Side-chain recognition between a minibinder and a pentapeptide repeat protein

The target was a pentapeptide repeat protein from Amnibacterium, or possibly one domain of it: MAKRDTTAPRLSPVVLPDLVDGGVLEGDGRFDGLRFSGLDASGAQLTGAVLDECLLERVVLDDARLDGARVVDSVLDGVTATALRAARVTLRDVRIEGCRLGAAEWFEAGLGRVELVGCRIDYLGLSDATLEDVRFVDCTIGDLDLRGATVRRTALIGSTVRELSVHGARIEALDLRGADLDGIDHAAGLAGAILSSDQLPRFAPLFAEALGVRID

The starting design was a helical minibinder of 68 residues: SRKEEVRRLIEELRGDPNVSAEEVRAFHSIGAYHGTDEDGVTHFIKLVARMLRELGVSEATIARFEAV

Folding the sequences together gives this model.
């Protein structure tokens, strides 16, 4: 038996029931057991909405508002948005796959048991958010903004990040062993992150730069 | 203030063909989560510069942000 890694994200696959076609994705109501396919929901006003056991596939959410929304036991597959406003969104037991997002404005969000797979995100704004049991698999992220966030059992696997910002973050486990980073802002905020020894030569210049040590 | 100057430069981006109205709105929204203190403004300026580079905005325009 392989030794159990107590820092690894603890997720189960999201399993959807038989779904009913959902029609209009708009408003602050409750959406249960619905499928939204090929829908242009640009500018949708979903502040405070509840999505429970929903599938969004090939949905456009350009500049939609999901502030304070709750998304539970749901799948987002092929969602695109130039900007997605979701401050204080709660995501619980959510799979996000094949998504293309310009700016994901998820400030102060609560993420629990969330998996992102094969996503491209230019800016992922998670300042002051809480992440618990989160996995980024094969993702490409421009800026990952975790300033002031609480991060538990979160892993980047096969993923790249251009700039990771961690000023004021509280990290109990952030597994970077499967990640490639171009830059780190405020490396002291990485207390609690996990690297493999293989990564040290690649990461050492980033740490030196953060400490003001020159390498020639 | 440096923050006011950055907001002014962001509004000028509306004339840039590489930047959409949605992206200008997003820059303002993101900026609101960086506060007004020196460290927050500096972080925000660097973030904007990186995002503008990815959008293909000219280095001359980006340099104006970096000069704030």
């Amino acid at each position: 038996m392989a030794k159990r890694d107590t820092t690894a994200p603890r997720l189960s696959p999201v399993v959807l029931p038989d779904l009913v076609d959902g029609g209009v994705l708009e408003g602050d109501g409750r959406f249960d057991g619905l499928r939204f396919s090929g829908l242009d929901a640009s500018g949708a006003q979903l502040t405070g909405a509840v999505l429970d056991e929903c599938l969004l596939e090939r949905v456009v959410l350009d500049d939609a508002r999901l502030d304070g929304a709750r998304v539970v036991d749901s799948v987002l597959d092929g969602v695109t948005a130039t900007a997605l406003r979701a401050a204080r969104v709660t995501l619980r037991d959510v799979r996000i796959e094949g998504c293309r997002l310009g700016a994901a404005e998820w400030f102060e969000a609560g993420l629990g048991r969330v998996e992102l797979v094969g996503c491209r995100i230019d800016y992922l704004g998670l300042s002051d958010a809480t992440l618990e049991d989160v996995r980024f698999v094969d993702c490409t992220i421009g800026d990952l903004d975790l300033r002031g966030a609480t991060v538990r059992r979160t892993a980047l696997i096969g993923s790249t990040v251009r700039e990771l910002s961690v000023h004021g973050a509280r990290i109990e486990a952030l597994d970077l062993r499967g990640a490639d980073l171009d830059g780190i802002d405020h490396a002291a905020g990485l207390a609690g992150a996990i690297l493999s020894s293989d990564q040290l030569p690649r990461f050492a210049p980033l740490f030196a730069e953060a400490l003001g040590v020159r390498i020639d | 203030s440096r923050k006011e100057e950055v907001r002014r430069l962001i509004e000028e981006l509306r004339g840039d063909p590489n930047v959409s109205a949605e992206e200008v709105r997003a820059f303002h929204s993101i900026g609101a989560y960086h506060g007004t203190d020196e460290d927050g403004v500096t972080h925000f300026i660097k973030l904007v510069a990186r995002m503008l580079r990815e959008l293909g905005v000219s280095e001359a325009t980006i340099a104006r942000f970096e000069a704030v």

The site spanned a series of target strands and their adjoining loops. Its aromatic residues, Phe107 and Tyr123, lay among many acidic groups and a few arginines. Helix 2 of the binder ran from target Asp63 past Glu105 to Phe107 and Arg147, while helix 3 covered target Tyr123, Asp143 and Ser165. All structures and binding outcomes here were predicted, and none was checked by experiment. Each variant was made from, and compared with, the working design, meaning the best one so far.

The first variant, R25Y+S29R, was predicted to bind far more weakly. Binder Arg25 had formed a salt bridge with target Asp63, and binder Ser29 a hydrogen bond with target Glu105. Both links disappeared as the binder took up a different position, with its Arg29 paired with target Asp143 and its Tyr25 lacking a lasting partner.

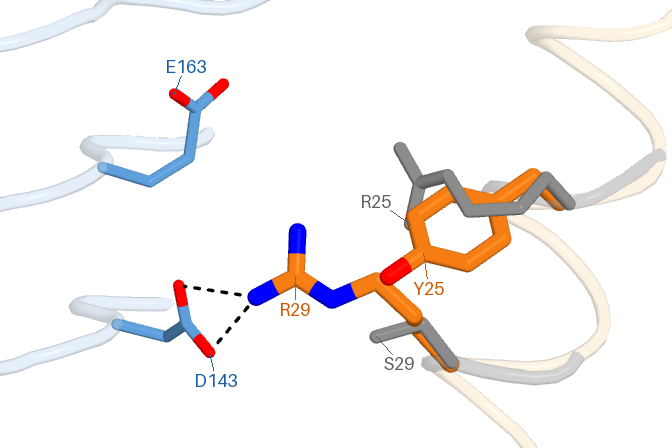
S29R and R25Y near target Asp143 and Glu163, with the old binder overlaid on the new pose, old side chains in gray, new ones in orange and target residues in blue. These views use one predicted model apiece and draw its polar contacts as dashes; the description keeps to bonds found in a majority of the models.

With E23F+R50I, predicted binding was greatly reduced. Binder Glu23 had rested against target Thr82, and binder Arg50 had paired with target Asp143 while touching Glu163. The variant could not be placed reliably, perhaps because isoleucine offered those two acids no compensating charge.

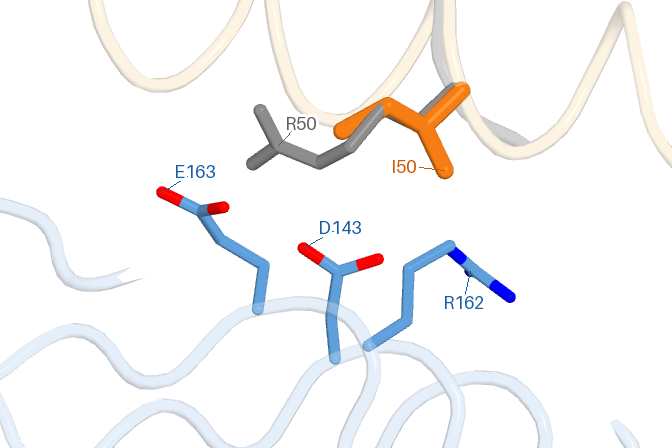
R50I near target Asp143, Arg162 and Glu163, overlaid on the earlier pose.

S20Q+R50K was predicted to impair binding severely, and its placement was uncertain. Ser20, in a binder loop, had only grazed target Thr82, so suspicion fell on binder position 50. Lysine retains the charge of arginine but lacks its reach and its broad hydrogen-bonding group.

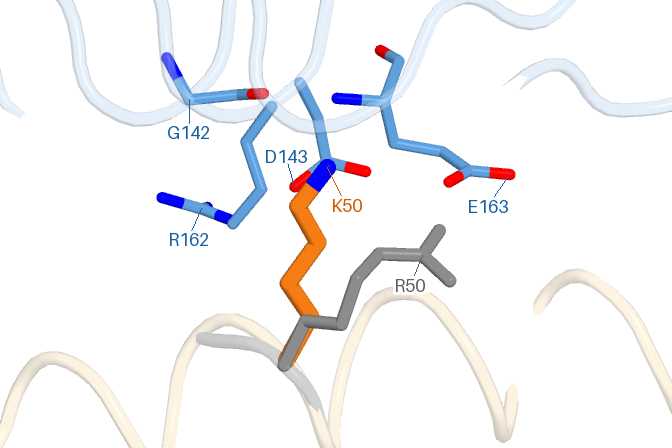
R50K near target Gly142, Asp143, Arg162 and Glu163, overlaid on the earlier pose.

The pair R25K+H43L was far inferior by the score and gave no dependable arrangement. Binder His43 had lain against target Arg147, Ser165 and Asp185, with a hydrogen bond to the serine that a leucine side chain cannot make. The partner of target Asp63 was shortened as well, and either change could have been responsible.

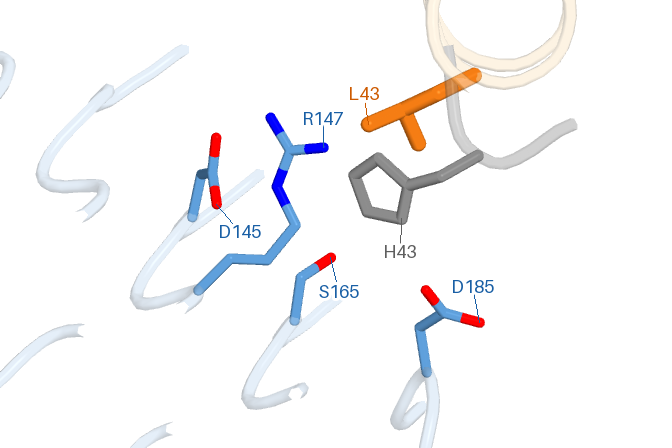
H43L beside target Asp145, Arg147, Ser165 and Asp185.

E22R+H34Q was predicted to diminish binding sharply. It reversed the charge of binder Glu22, next to target Asp63, and removed the ring of binder His34, which had touched and hydrogen-bonded to target Arg147. An arginine near an aspartate might seem attractive, but no trustworthy complex emerged to explain the result.

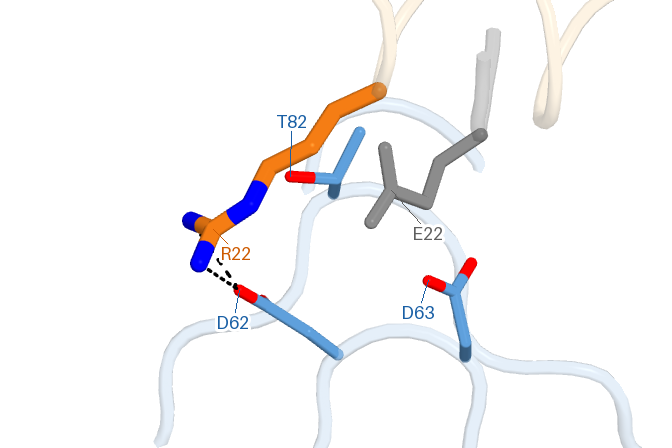
E22R beside target Asp62, Asp63 and Thr82.

Predicted binding was reduced by R25E+A26Q. Binder Ala26 had made slight contact with target Ala83, Ala103 and Glu105. In the variant the binder shifted, its Gln26 bonding to target Asp185 across the site and its Glu25 finding no regular partner. Repulsion from target Asp63 or crowding by the glutamine may have disfavored the original position.

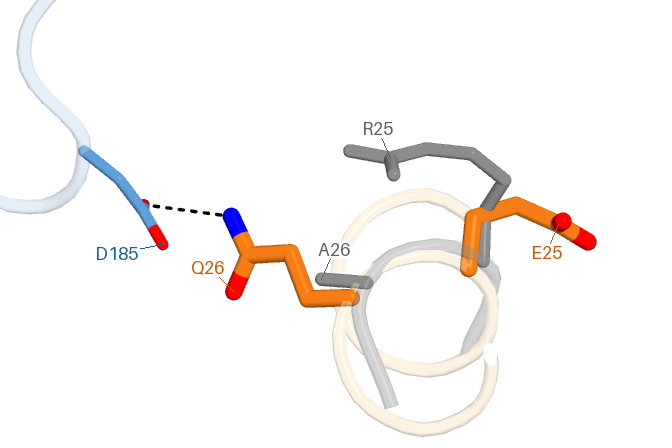
A26Q and R25E with target Asp185, the old binder overlaid on the new pose.

The variant H43R+L47H was predicted to bind much more weakly, and its position was unresolved. Binder Leu47 had leaned on target Tyr123 and Asp143. Histidine there made the surface more polar, while arginine at binder position 43 would probably have brought a like charge close to target Arg147.

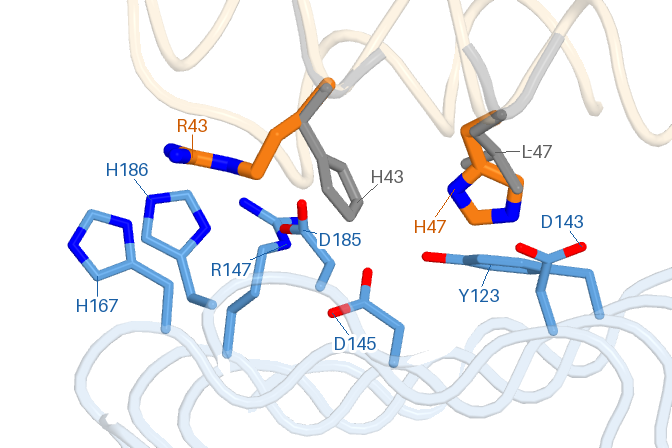
H43R and L47H near target Tyr123, Asp143, Arg147 and Asp185, overlaid on the earlier pose.

For E22F+E54R, predicted binding was heavily reduced. The changes put a bulky ring where binder Glu22 had met target Asp63 and removed the salt bridge from binder Glu54 to target Arg162. Without a reliable model of the complex, the cause remained open.

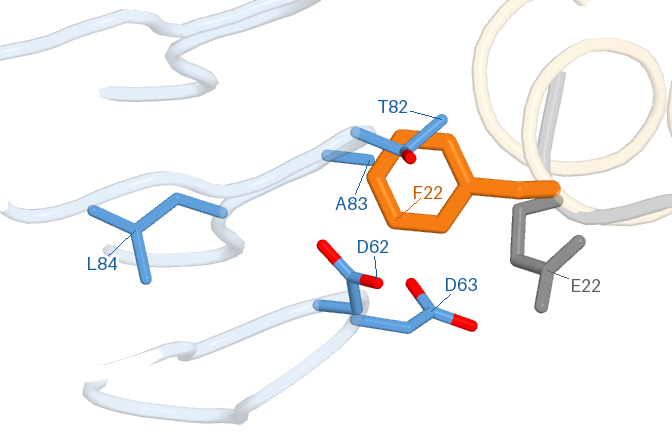
E22F near target Asp62, Asp63, Thr82 and Ala83, overlaid on the earlier pose.

E23Y+L47V was predicted to boost binding greatly, and both changes entered the working design. Binder Tyr23 kept the contact with target Thr82, extended it to Gly102 and hydrogen-bonded to Asp122. The smaller binder Val47 still touched target Tyr123 but no longer Asp143. Elsewhere, binder Tyr33 and His34 gave up hydrogen bonds to target Arg147; the tyrosine bonded instead to target Glu108 and Asp128, and the histidine settled against target Phe107. Binder Arg25 also drew away from the like charge of target Arg85. Removing a carboxylate from an acidic interface plausibly helped, although the gain could not be assigned to either change alone.

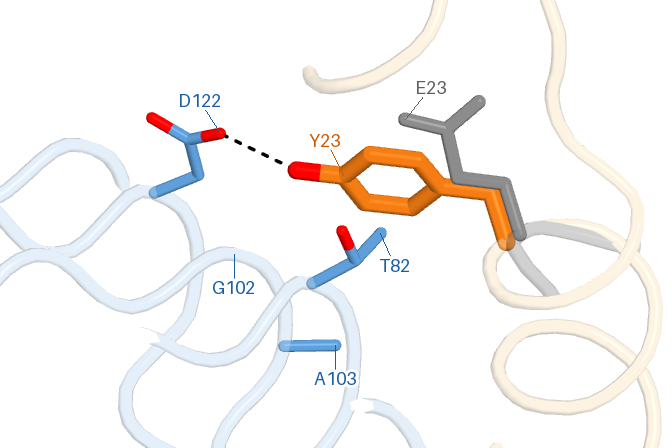
E23Y beside target Thr82, Gly102, Ala103 and Asp122.

Against this new working design, Y23L+H43D was far inferior by the score and could not be positioned with confidence. Leucine could not reproduce the bond from binder Tyr23 to target Asp122. Binder His43 had by now been hydrogen-bonded to target Asp145, which would probably have repelled an aspartate.

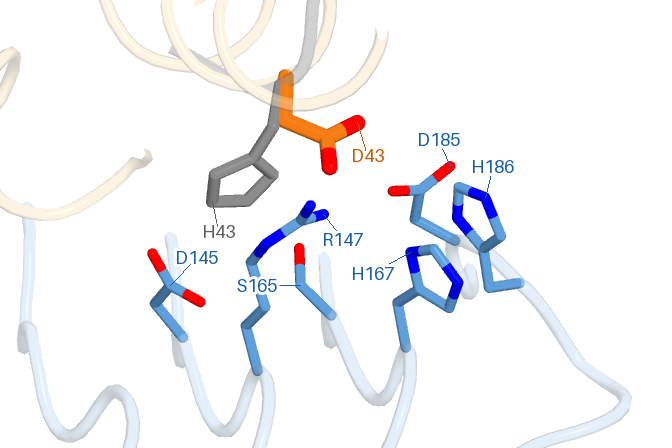
H43D near target Asp145, Arg147, Ser165 and Asp185, overlaid on the earlier pose.

I30Q+D39E was predicted to impair binding. Like the isoleucine before it, binder Gln30 touched target Glu105 and Tyr123, and it added a hydrogen bond to the glutamate. Binder Glu39 preserved the aspartate's links to target Arg147 and His167 and lay more fully against the latter, while binder His34 lost contact with target Ser127. The extra hydrogen bond may not have repaid the cost of burying an amide in place of a hydrocarbon.

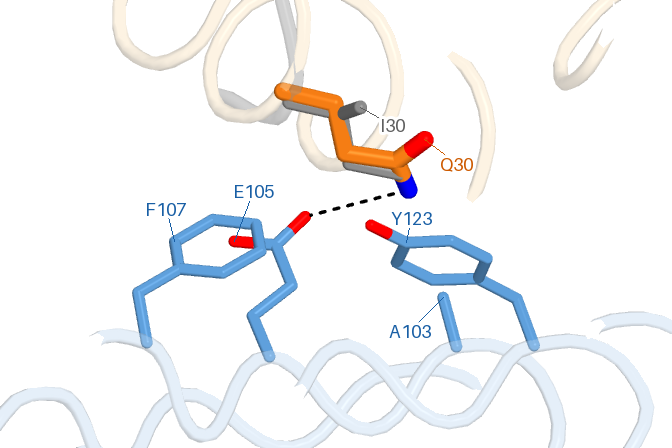
I30Q beside target Ala103, Glu105, Phe107 and Tyr123.

With I30Y+R50N, the binder was predicted to bind far more weakly and had no well-defined placement. Tyrosine may have been too large for the space that binder Ile30 filled beside target Tyr123. Neutral asparagine, meanwhile, could not replace the salt bridges from binder Arg50 to target Asp143 and Glu163.

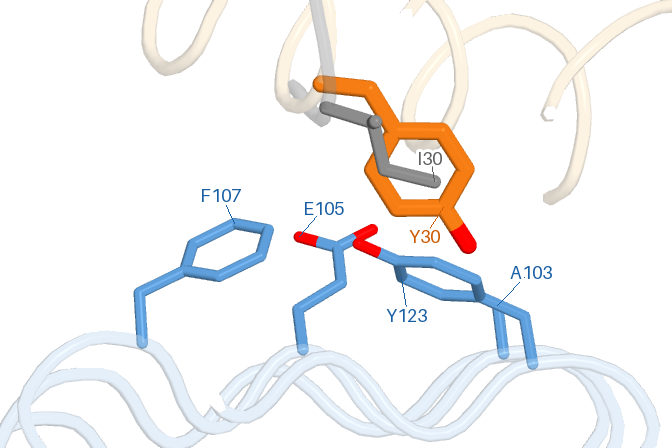
I30Y beside target Ala103, Glu105, Phe107 and Tyr123.

Y23L+Y33F left predicted binding essentially unchanged, and the working design was retained. Binder Leu23 lost the tyrosine's contacts and merely brushed target Ala103. Binder Phe33 gave up the hydrogen bonds to target Glu108 and Asp128 but lay against both, as well as Phe107 and Ser127. Target Glu105 lost contact with binder Ile30 and gained a salt bridge from binder Arg25, possibly in compensation, although that arginine also approached target Arg85. Both hydroxyl groups thus seemed dispensable in this combination, and the tolerance of Y23L pointed to H43D as the likelier cause of the earlier loss.

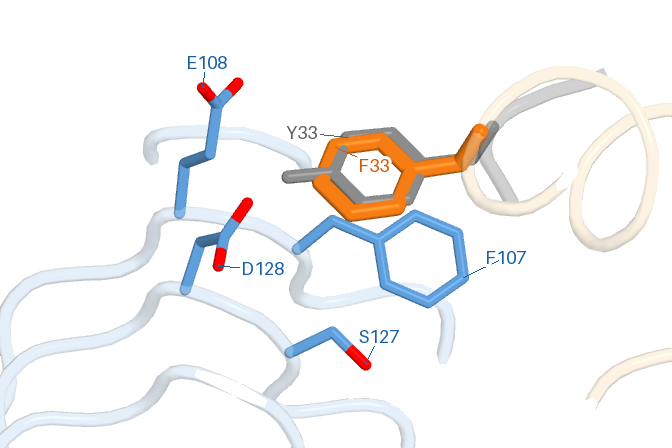
Y33F beside target Phe107, Glu108, Ser127 and Asp128.

Y33L+R50K was predicted to diminish binding greatly, leaving the geometry in doubt. It removed the binder ring that had covered target Phe107 and Glu108, and again offered lysine to target Asp143 and Glu163. The loss of the flat aromatic surface, of arginine's reach, or of both could account for this.

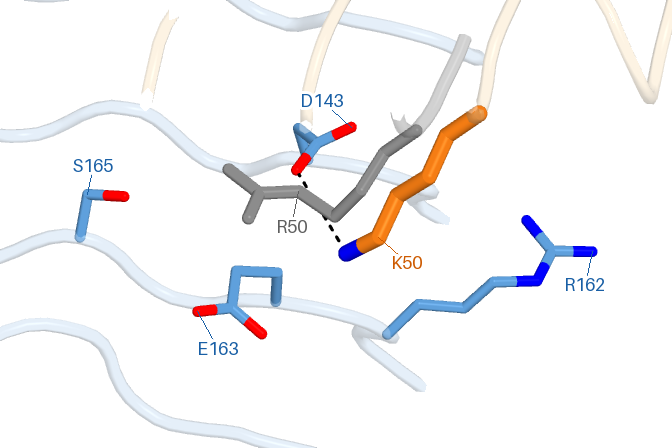
R50K beside target Asp143, Arg162, Glu163 and Ser165.

H43W+E54R was predicted to improve binding and became the working design. Binder His43 had touched target Arg147 and bonded to Asp145; the larger tryptophan spread across target Asp145, Arg147, Ser165 and Asp185 and hydrogen-bonded to the serine. At binder position 54, arginine exchanged the bridge with target Arg162 for bridges with Asp122 and Asp143, a bond to the Asp122 backbone and contact with Gly142. Binder His34 gained a bond to target Asp145 while easing off Phe107 and Ser127, and binder Lys46 lost a bridge to target Asp185. Broader coverage and better charge pairing probably outweighed these losses. Since E54R was accommodated here, E22F became the stronger suspect in their earlier pairing, though the surrounding design had differed.

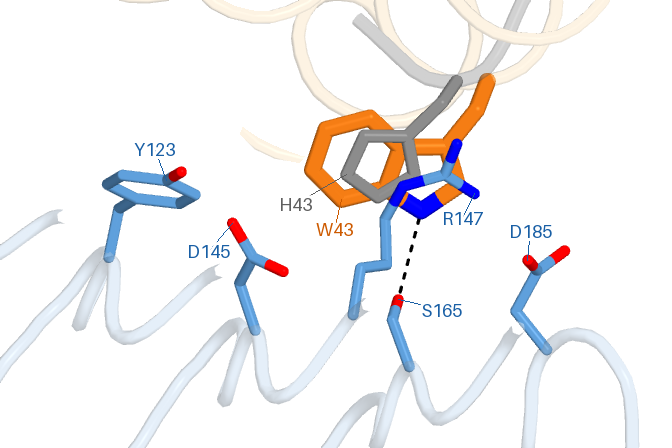
H43W beside target Tyr123, Asp145, Arg147, Ser165 and Asp185.

Predicted binding was strongly reduced by E22K+A26G. Binder residue 22 stayed against target Thr82 but left Asp63 to form a salt bridge with Asp62, and binder Gly26 kept only a glancing contact with target Glu105. Target Phe107 touched binder His34 instead of Ile30, and binder Met51 reached target Asp122. These contacts did not explain so large a loss, although glycine may have destabilized helix 2.

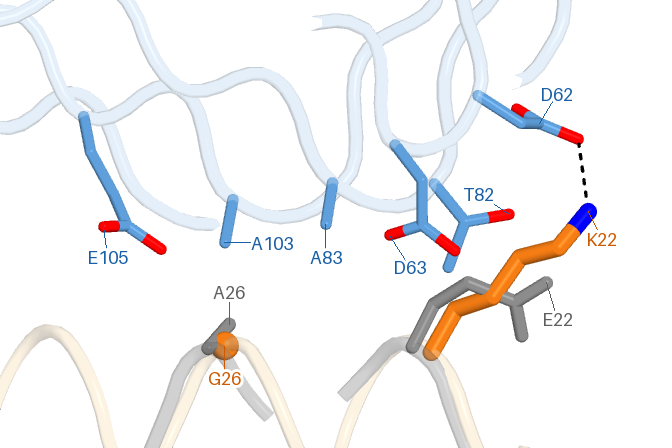
E22K and A26G beside target Asp62, Asp63, Thr82, Ala83, Ala103 and Glu105.

With A21P+W43F, predicted binding was about the same, and neither change was carried forward. Binder position 21 had no persistent contact with the target before or after. Binder Phe43 still covered target Asp145, Arg147 and Ser165, though without the serine hydrogen bond or the Asp185 contact, and binder His34 gained a bond to target Tyr123. The aromatic face therefore seemed more important than the indole's hydrogen bond.

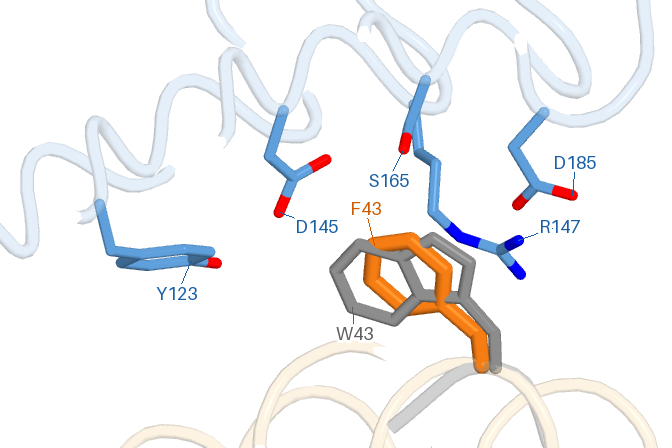
W43F beside target Tyr123, Asp145, Arg147, Ser165 and Asp185.

The best design overall carried E23Y+H43W+L47V+E54R, had a confidently modelled interface and was predicted to bind far more tightly than the starting design: SRKEEVRRLIEELRGDPNVSAEYVRAFHSIGAYHGTDEDGVTWFIKVVARMLRRLGVSEATIARFEAV

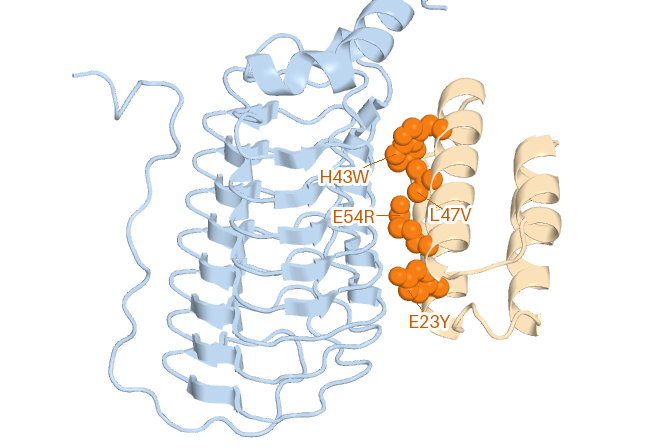
The final complex, with the target in pale blue, the binder in pale orange and the side chains that differ from the start as orange spheres.

Taken together, the predictions favored a binder that covered the target's aromatic residues with nonpolar side chains and met its acidic patches with arginine. Because changes always came in pairs, the preferences at single positions remained inferences. Binder Ile30, Val47 and Met51 enclosed target Tyr123, while binder Arg50 and Arg54 engaged target Asp122, Asp143 and Glu163. Aromatic rings suited binder position 33 (tyrosine or phenylalanine, by target Phe107) and position 43 (tryptophan or phenylalanine, by target Arg147). Binder Tyr23 arrived with the largest predicted gain, although leucine was tolerated there alongside Y33F. Binder Glu22 and Arg25 stayed by target Asp63, and binder Ser29 and His34 supplied hydrogen bonds, the first to target Glu105 and the second to Ser127 and Asp145.

The predictions disfavored every variant that replaced binder Glu22, Arg25, Ala26, Ile30 or Arg50, even when lysine stood in for arginine. They also went against variants with leucine at binder position 33, histidine at 47, or leucine, arginine or aspartate at 43. An added salt bridge or hydrogen bond was not in itself enough to improve predicted binding.